The target was a KaiB domain-containing protein from Agreia.

Target sequence: MTETSTPRSAELTLLVAGESSATRSARATLDTLIGDGLAEASHVRVIDILQQPDYALRYRVYFTPSLIVETSTATTTIVGDLHELDEVRSLLAAA

Starting antibody Fv, with each chain numbered sequentially: VH: QVQLQESGPGLVKPSETLSLTCTVSGFSINLYQLHWVRQAPGKGLEWLGVIFQSGSTKYNTPFTSRLTISVDTSKNQFSLKLSSVTAADTAVYYCAREIGSSFDHWGQGTLVTVSS VL: EIVLTQSPDFQSVTPKEKVTITCRASQSVTDDLHWYQQKPDQSPKLLIKHASRLESGIPSRFSGSGSGTDFTLTINSLEAEDAATYYCQQDISSPYTFGQGTKLEIK

Folding the sequences together gives this model.
Amino acid sequence: MTETSTPRSAELTLLVAGESSATRSARATLDTLIGDGLAEASHVRVIDILQQPDYALRYRVYFTPSLIVETSTATTTIVGDLHELDEVRSLLAAA
Amino acid sequence: QVQLQESGPGLVKPSETLSLTCTVSGFSINLYQLHWVRQAPGKGLEWLGVIFQSGSTKYNTPFTSRLTISVDTSKNQFSLKLSSVTAADTAVYYCAREIGSSFDHWGQGTLVTVSS
Amino acid sequence: EIVLTQSPDFQSVTPKEKVTITCRASQSVTDDLHWYQQKPDQSPKLLIKHASRLESGIPSRFSGSGSGTDFTLTINSLEAEDAATYYCQQDISSPYTFGQGTKLEIK
């Protein structure tokens, strides 16, 4: 029986294209997840594809913002403004 | 529990095709970007190419005409074929997994010698 | 193609010393620069990702710094087990490239 919390091993990459209300919402959700201990700040990156366009192709992202969650066993992409906090929490808790 | 393991013939004749397989365990290959890297004896690391989750590939420029990377999801394997080999293709070949833009797990490597 | 040039190519070092290895990129790679350690007859092992982020399980005597074109790997208080070849690698654009390597040996 384990007494410890699951390690925070997920790599989170938020792909954006400049600023938008959807991007601000997604950033706010990420900040909340970090504050709640479901994500580690050092494992979160925000990439603006207007500055680094190859990232959109690397992850096959055609819509922004998009959150890419990579763990040792799975990769998931969540498209949009991440306004459904409980949905995102559930995904990260399962990861 | 994440493991990658290269396999294939250690000796290949010039002008023939070098063929290697990477067998993985602990993850599904169609969920990650997977790479081949090689290292000639006493030399540095050389990136060969990547296969993306979509099945799309990207190859290092000198290899675009000779290199094929492919997947077999039913066997949890991905492979490398390098055609028309010469002695310059003698190297240790590694498969590697990408997470967060870096290579977090590598196979043990397999030496392939191109010799008559 | 982005060329990564490491310095020095080789260094003979004494245990407990501070060791600094540099990597210079021919054009900006932002912070998409990673460091690997390779011991003789072993596969590369990830040490540092995104210029400065220590990989889980790597001793805290390793650290990385830099952004853009100039990067540094530092080993504070070198240990005998740190004798290896060190490579920097960029993935900002294809083809992905490695530095030529820096070999550290113990005196």
């Amino acid at each position: 029986m384990t007494e410890t919390s699951t390690p925070r091993s997920a790599e989170l990459t938020l792909l954006v294209a400049g600023e938008s209300s959807a991007t601000r919402s997604a950033r706010a959700t990420l900040d909340t997840l970090i504050g709640d201990g479901l994500a580690e700040a050092s494992h979160v990156r925000v990439i603006d594809i207007l500055q680094q366009p190859d990232y959109a192709l690397r992850y096959r992202v055609y819509f922004t913002p998009s959150l890419i969650v990579e763990t040792s066993t799975a990769t998931t992409t969540i498209v949009g403004d991440l306004h459904e906090l409980d949905e995102v929490r559930s995904l990260l808790a399962a990861a | 529990q994440v493991q990658l393991q290269e396999s294939g013939p250690g000796l290949v004749k010039p002008s023939e095709t070098l063929s290697l397989t990477c067998t993985v365990s602990g993850f599904s290959i169609n969920l990650y970007q997977l790479h081949w890297v090689r290292q000639a004896p006493g030399k540095g690391l050389e990136w060969l190419g990547v296969i993306f989750q979509s099945g799309s590939t990207k190859y290092n420029t000198p290899f675009t005409s000779r290199l094929t990377i492919s997947v077999d999801t039913s066997k949890n394997q991905f492979s490398l074929k390098l055609s028309s080999v010469t002695a310059a293709d003698t190297a240790v070949y590694y498969c590697a997994r990408e997470i967060g833009s870096s290579f977090d797990h590598w196979g043990q490597g397999t030496l392939v010698t191109v010799s008559s | 193609e982005i060329v990564l040039t490491q310095s020095p190519d080789f260094q003979s070092v004494t245990p407990k010393e501070k060791v600094t290895i540099t990597c210079r990129a021919s054009q900006s790679v932002t912070d998409d620069l990673h460091w690997y350690q390779q011991k003789p007859d072993q596969s590369p092992k990830l040490l540092i990702k995104h210029a400065s982020r220590l990989e889980s399980g790597i001793p805290s005597r390793f650290s990385g710094s830099g952004s853009g074109t100039d990067f540094t790997l530092t080993i504070n208080s070198l240990e005998a087990e740190d004798a290896a070849t060190y490579y920097c690698q960029q993935d900002i654009s294809s083809p992905y490239t490695f530095g030529q390597g820096t070999k550290l040996e113990i005196k």

All structures and binding effects described here were computed with a model, and none was measured.

The first mutant, H:Y32H, was predicted to impair binding. (H: and L: mark the antibody's heavy and light chains, and residues without a prefix belong to the target.) In the starting design, H:Y32 in CDR-H1 lay against T73 and A74 and hydrogen-bonded to the backbone of T71, T73 and A74, where a short target loop joins two strands. With histidine there, the model could not place the binder reliably, so there were no new contacts to compare. The smaller ring may have been a poor fit to this stretch of backbone, but that is only an inference. The starting design remained the parent sequence, meaning the best design so far and the basis for the next swap.

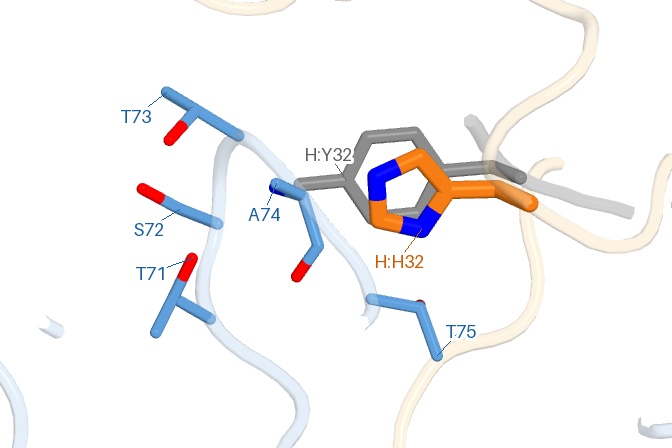
The H:Y32H swap, with the old side chain in gray, the new one in orange, and target residues T71, S72, T73, A74 and T75 in blue. Only one of the repeated predictions is pictured each time, with dashes for its possible hydrogen bonds; the discussion ignores those that don't recur across predictions.

L:R53T, in CDR-L2, was predicted to be neutral. The arginine had formed a salt bridge with E11, hydrogen-bonded to the backbone of S42 and rested against S42 and H43. Threonine only grazed S42 and H43. Giving up so much at no apparent cost suggests that the arginine's contacts were worth less than they appeared to be. Surface salt bridges often add little, because both charges must shed water to pair, and E11 also had a partner in the framework residue L:K49. The swap was not kept.

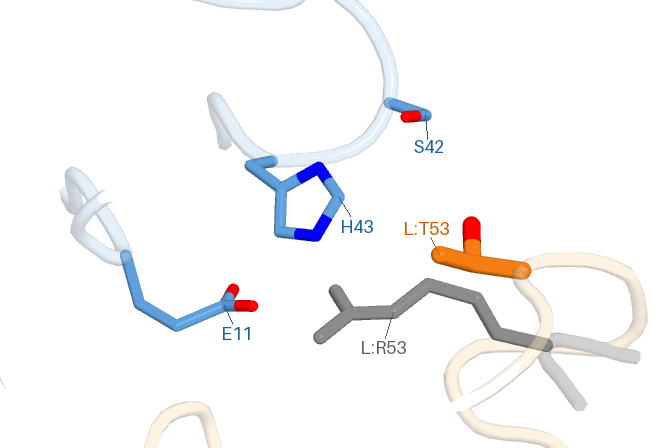
L:R53T beside target residues E11, S42 and H43.

The calculation favored H:G100S, in CDR-H3. Glycine had offered only a backbone hydrogen bond to E70. Serine preserved that bond and added a small side chain that packed against E11. Contacts also appeared farther away: H:Q53 met Y59, H:S54 hydrogen-bonded to the backbone of L57, and L:Y96 hydrogen-bonded to R58. Serine is less flexible than glycine, so it may have steadied the loop as well as filling a little space, helping the neighboring loops settle onto the target. This mutant became the parent sequence.

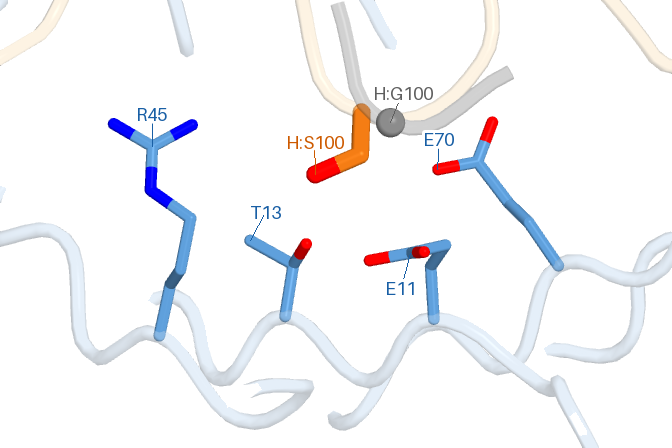
H:G100S with target residues E11, T13, R45 and E70.

H:Q33Y brought a large predicted loss. In the parent sequence, this CDR-H1 glutamine lay against R58 and hydrogen-bonded to its backbone. The tyrosine mutant gave no dependable model of the complex. A rigid ring tipped with a hydroxyl may have been too bulky for a place that suited a slender, flexible amide, especially beside R58, on which several antibody loops converged. Glutamine was retained.

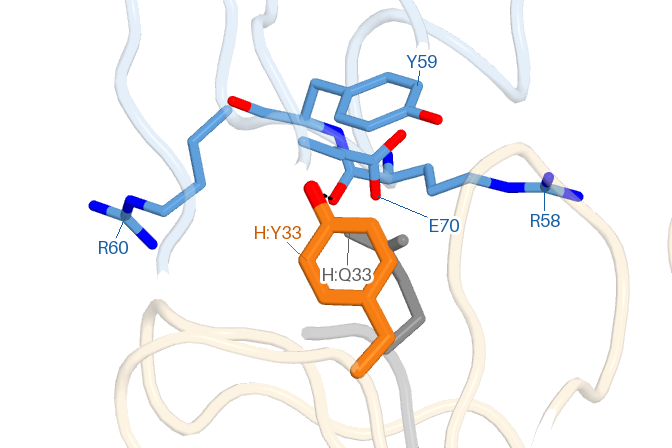
The H:Q33Y swap near target residues R58, Y59, R60 and E70.

Proline at the newly installed serine, H:S100P, was strongly disfavored by the calculation. Serine had touched E11 and used its backbone to hydrogen-bond to E70, whereas the proline mutant could not be positioned with confidence. Proline has no backbone NH to donate and sharply restricts the shape of a loop. Either property could have disrupted the bond to E70, which both glycine and serine had supported. The parent sequence kept H:S100.

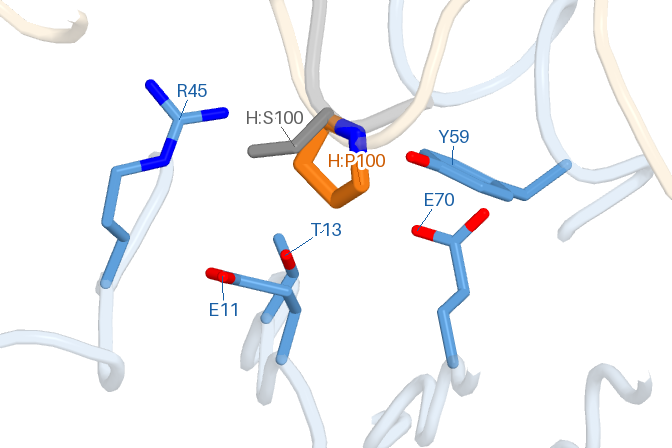
H:S100P with target residues E11, T13, R45, Y59 and E70.

One position along CDR-H3, H:S101D was predicted to be highly deleterious. H:S101 had hydrogen-bonded to R45 and Y55, and no trustworthy arrangement emerged for the aspartate. An acid near a target arginine can look attractive, but the antibody already had L:D32, L:D91 and H:E98 engaging R45 and R58. Another carboxylate may have been repelled by those acids, or may have been costly to bury where a neutral hydroxyl had sat. The swap was dropped.

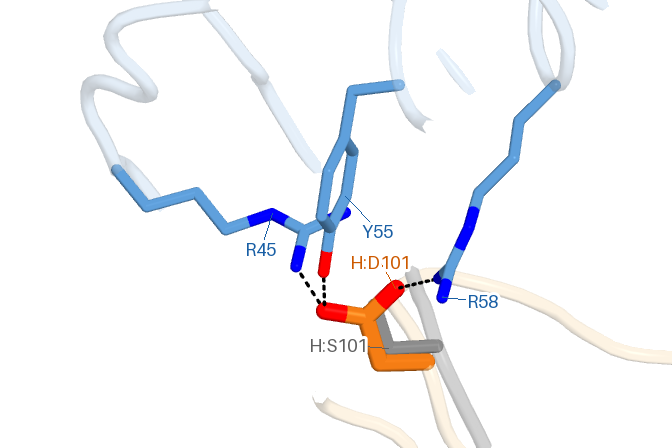
H:S101D among target residues R45, Y55 and R58.

H:Y32S was about level with the parent sequence by the score. Tyrosine's hydrogen bonds to the backbone of T71, T73 and A74 disappeared, along with its packing on A74, and serine made no lasting contact of its own. Elsewhere, H:F27 came to rest against T73, while H:I99 lost touch with E11 and H:S101 lost its bond to R45. The ring therefore seemed dispensable, perhaps because H:F27 partly made up for it. The contacts did not explain why serine was tolerated when histidine, tried in the earlier parent sequence, was not. Tyrosine stayed in place.

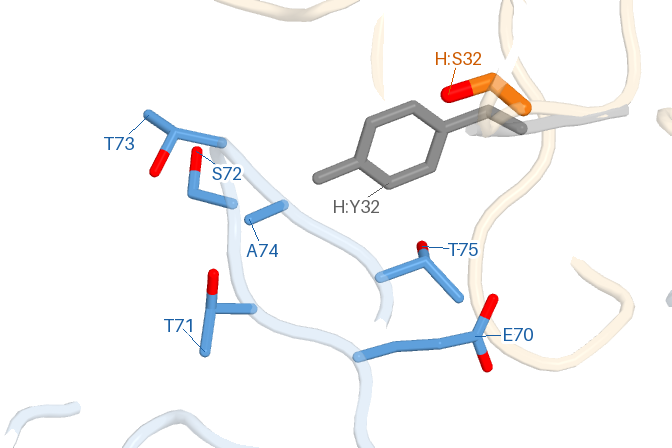
H:Y32S alongside the target segment from E70 to T75.

The calculation was essentially indifferent to H:S101Q. Where serine had hydrogen-bonded to R45 and Y55, the longer glutamine bonded to R45 and Y59 and leaned on Y55. The surrounding network shifted too. H:Q33 gained a hydrogen bond to R58, L:D31 a salt bridge with R45, and L:D32 a hydrogen bond to Y55, but the contacts of H:Q53, H:S54 and L:Y96 that had arrived with H:G100S were lost. These changes apparently balanced out, and the swap was not carried forward. Since the larger glutamine fitted, aspartate's problem was more probably its charge than its size.

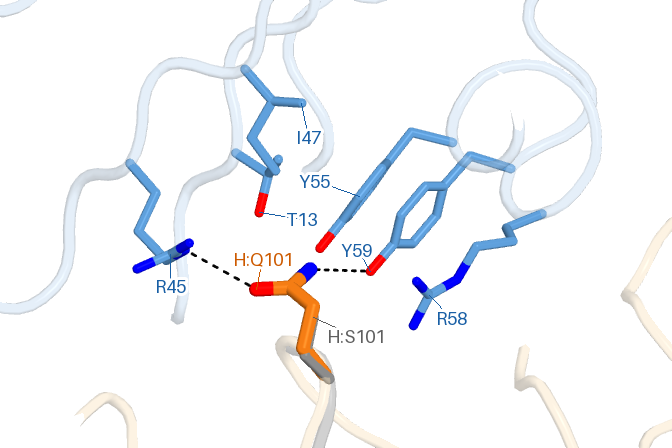
H:S101Q with target residues T13, R45, I47, Y55, R58 and Y59.

The charge reversal L:R53E was predicted to impair binding severely. Arginine had paired with E11 and contacted S42 and H43, while the glutamate mutant yielded no reliable complex. The likely cause was repulsion between the new carboxylate and E11. Threonine had indicated that the positive charge could be removed, but placing a negative charge next to a target acid is a harsher change. The parent sequence was left as it was.

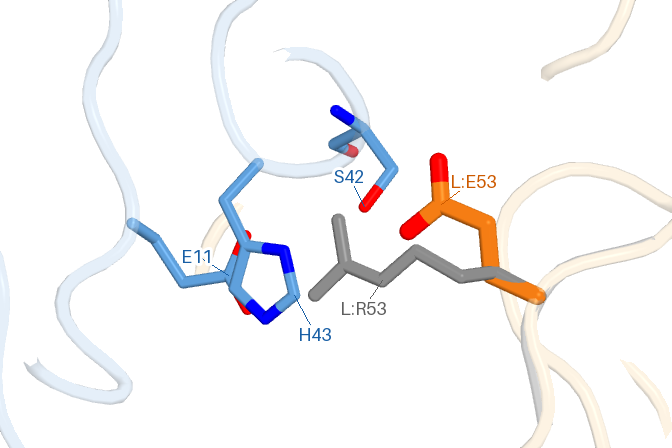
L:R53E, laid onto the earlier design's pose, with target residues E11, S42 and H43.

At the same position, L:R53F was far inferior by the score. Again the binder's placement was too uncertain for new contacts to be read. Phenylalanine could replace neither the salt bridge to E11 nor the hydrogen bond to the S42 backbone, but threonine had also lacked these and was tolerated. A more plausible explanation is that a broad, nonpolar ring fitted badly against this polar patch, crowding it or cutting it off from water. Arginine was kept.

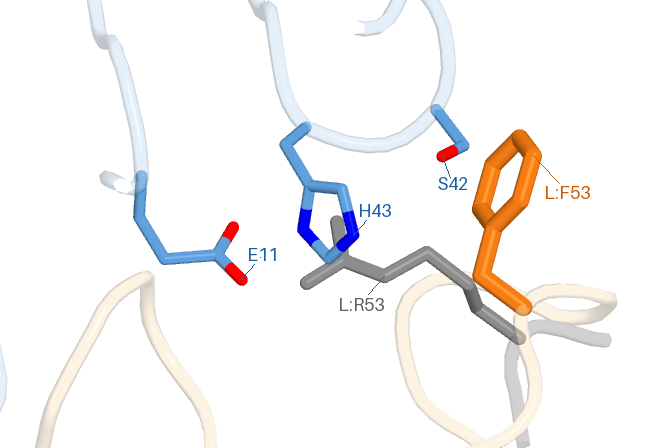
The L:R53F swap next to target residues E11, S42 and H43.

H:Y32K gave a predicted gain. Lysine kept tyrosine's hydrogen bonds to the backbone of T71 and A74, gave up the bond to T73 and the packing on A74, and added a hydrogen bond to T75. Around it, H:Q53 packed against T75, the backbone of H:S54 bonded to R60, and H:R97 gained a hydrogen bond to S72, although H:I99 lost contact with E70. An ammonium group on a flexible chain is well suited to gathering carbonyl and hydroxyl oxygens, and it may have reached them in a way that the shorter histidine and serine could not. This mutant, carrying H:Y32K/H:G100S, became the parent sequence.

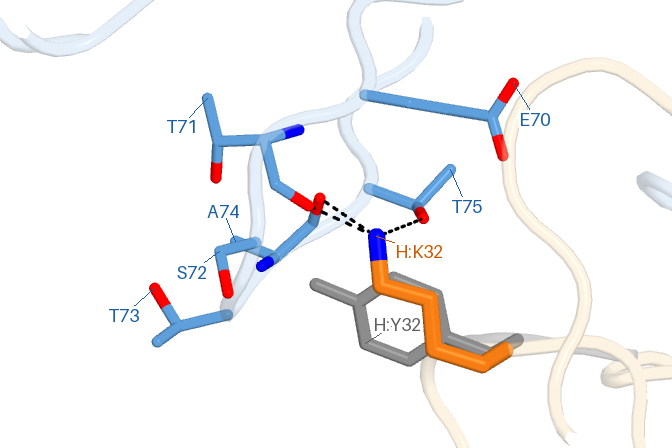
H:Y32K alongside target residues E70, T71, S72, T73, A74 and T75.

In CDR-L1, L:D32N was predicted to improve binding. Aspartate had formed a salt bridge with R45. Asparagine, almost the same size but uncharged, held R45 through a hydrogen bond and also bonded to Q52. An amide can both donate and accept hydrogen bonds, and it is cheaper to take out of water than a carboxylate. With L:D31 next door and able to pair with R45, a charge at position 32 may have been surplus. The swap joined the other two in the parent sequence.

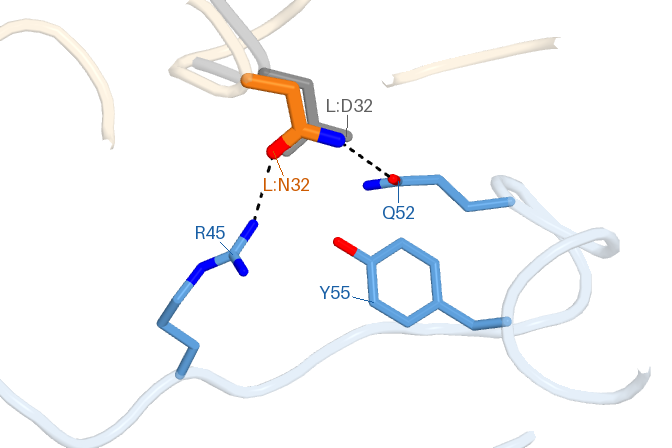
L:D32N with target residues R45, Q52 and Y55.

L:I92Q, in CDR-L3, produced neither a clear predicted gain nor a clear loss. Glutamine rested against Q52 just as isoleucine had, and its amide found no hydrogen-bonding partner on the target. L:D91 gained a bond to Y55, while H:S56 lost its contact with L57 and H:S101 its bond to R58. The position seemed to provide modest packing that either side chain could supply. Isoleucine remained.

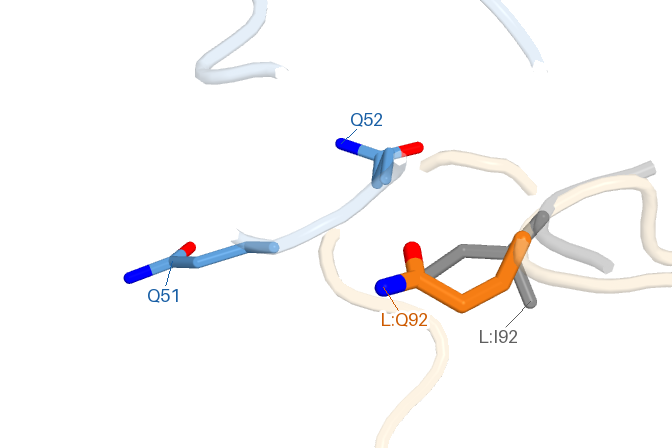
L:I92Q beside target residues Q51 and Q52.

H:Q33F was disfavored by the calculation. In this parent sequence, glutamine simply lay against R58. Phenylalanine touched both R58 and Y59, and its neighbor H:K32 picked up a contact with T73. However, CDR-H2 lost part of its hold: H:F52 no longer packed on L57, H:Q53 left Y59, and H:S54 lost its hydrogen bond to the L57 backbone. The ring appeared to win local contact by displacing the adjacent loop, a reading consistent with the earlier result for tyrosine. The swap was not adopted.

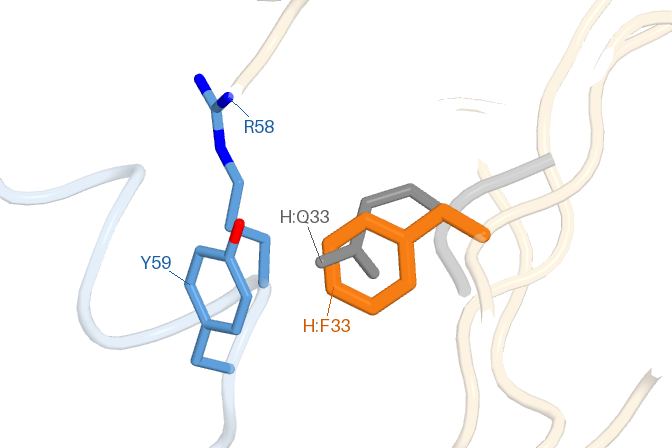
H:Q33F with target residues R58 and Y59.

Adding a methyl group in CDR-H2, through H:S54T, was predicted to be deleterious. Serine had hydrogen-bonded to the backbone of L57, bonded to R60 through its own backbone, and packed against R60. Threonine kept only the packing. In addition, H:F52 and H:S56 came away from L57, and H:Q53 from Y59. Threonine still carries a hydroxyl, so its branched shape was the probable cause, keeping the loop from sitting close to the target. Serine was retained.

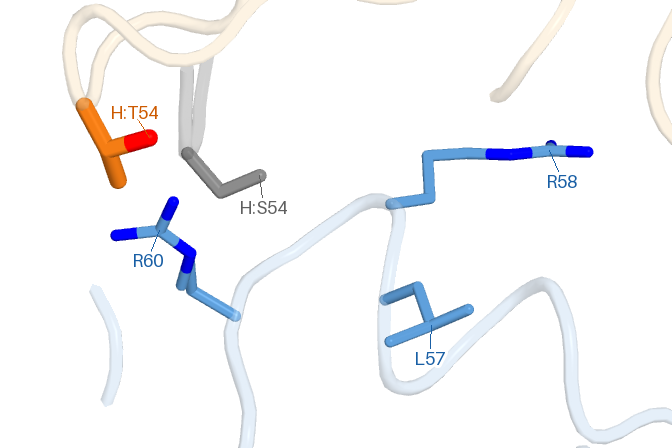
H:S54T near target residues L57, R58 and R60.

The best design overall was H:Y32K/H:G100S/L:D32N. It was far superior to the starting design by the score, although its interface was predicted with only moderate confidence.

Final sequence: VH: QVQLQESGPGLVKPSETLSLTCTVSGFSINLKQLHWVRQAPGKGLEWLGVIFQSGSTKYNTPFTSRLTISVDTSKNQFSLKLSSVTAADTAVYYCAREISSSFDHWGQGTLVTVSS VL: EIVLTQSPDFQSVTPKEKVTITCRASQSVTDNLHWYQQKPDQSPKLLIKHASRLESGIPSRFSGSGSGTDFTLTINSLEAEDAATYYCQQDISSPYTFGQGTKLEIK

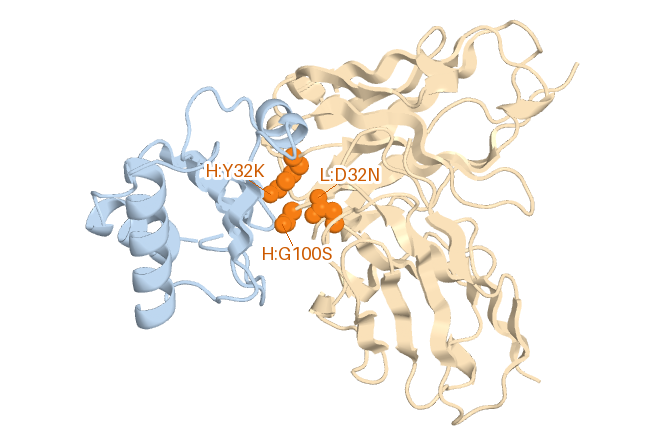
The whole final complex, with the target in pale blue, the binder in pale orange, and the side chains changed by H:Y32K/H:G100S/L:D32N as orange spheres.

Taken together, the predictions favored a largely polar binding surface fitted around the target's charged side chains and exposed backbone. In the final model, R58 formed salt bridges with H:E98 and L:D91 and was flanked by H:Q33 and H:F52. R45 was met by L:D31, L:N32 and L:H50, E11 by L:K49 and L:R53, and D54 by H:K58, L:S94 and L:Y96. The segment from T71 to T75 was held by H:L31, H:K32 and H:R97. Many of these antibody positions were never varied, so their importance rested on modelled contacts alone.

Among the positions tested, the calculation preferred a long, flexible hydrogen-bond donor, lysine, at H:32 and a neutral amide at L:32. It favored serine at H:100, where a small side chain could touch E11 while the backbone bonded to E70. It also favored keeping an unbranched serine at H:54 and a slender glutamine at H:33. There was more latitude elsewhere: serine or glutamine at H:101, arginine or threonine at L:53, and isoleucine or glutamine at L:92.

The predictions argued against aromatic rings at H:33 and L:53, acids at H:101 and L:53, proline at H:100, histidine at H:32 and threonine at H:54. In general, they favored side chains that added a well-placed contact while leaving the neighboring loops seated on the target.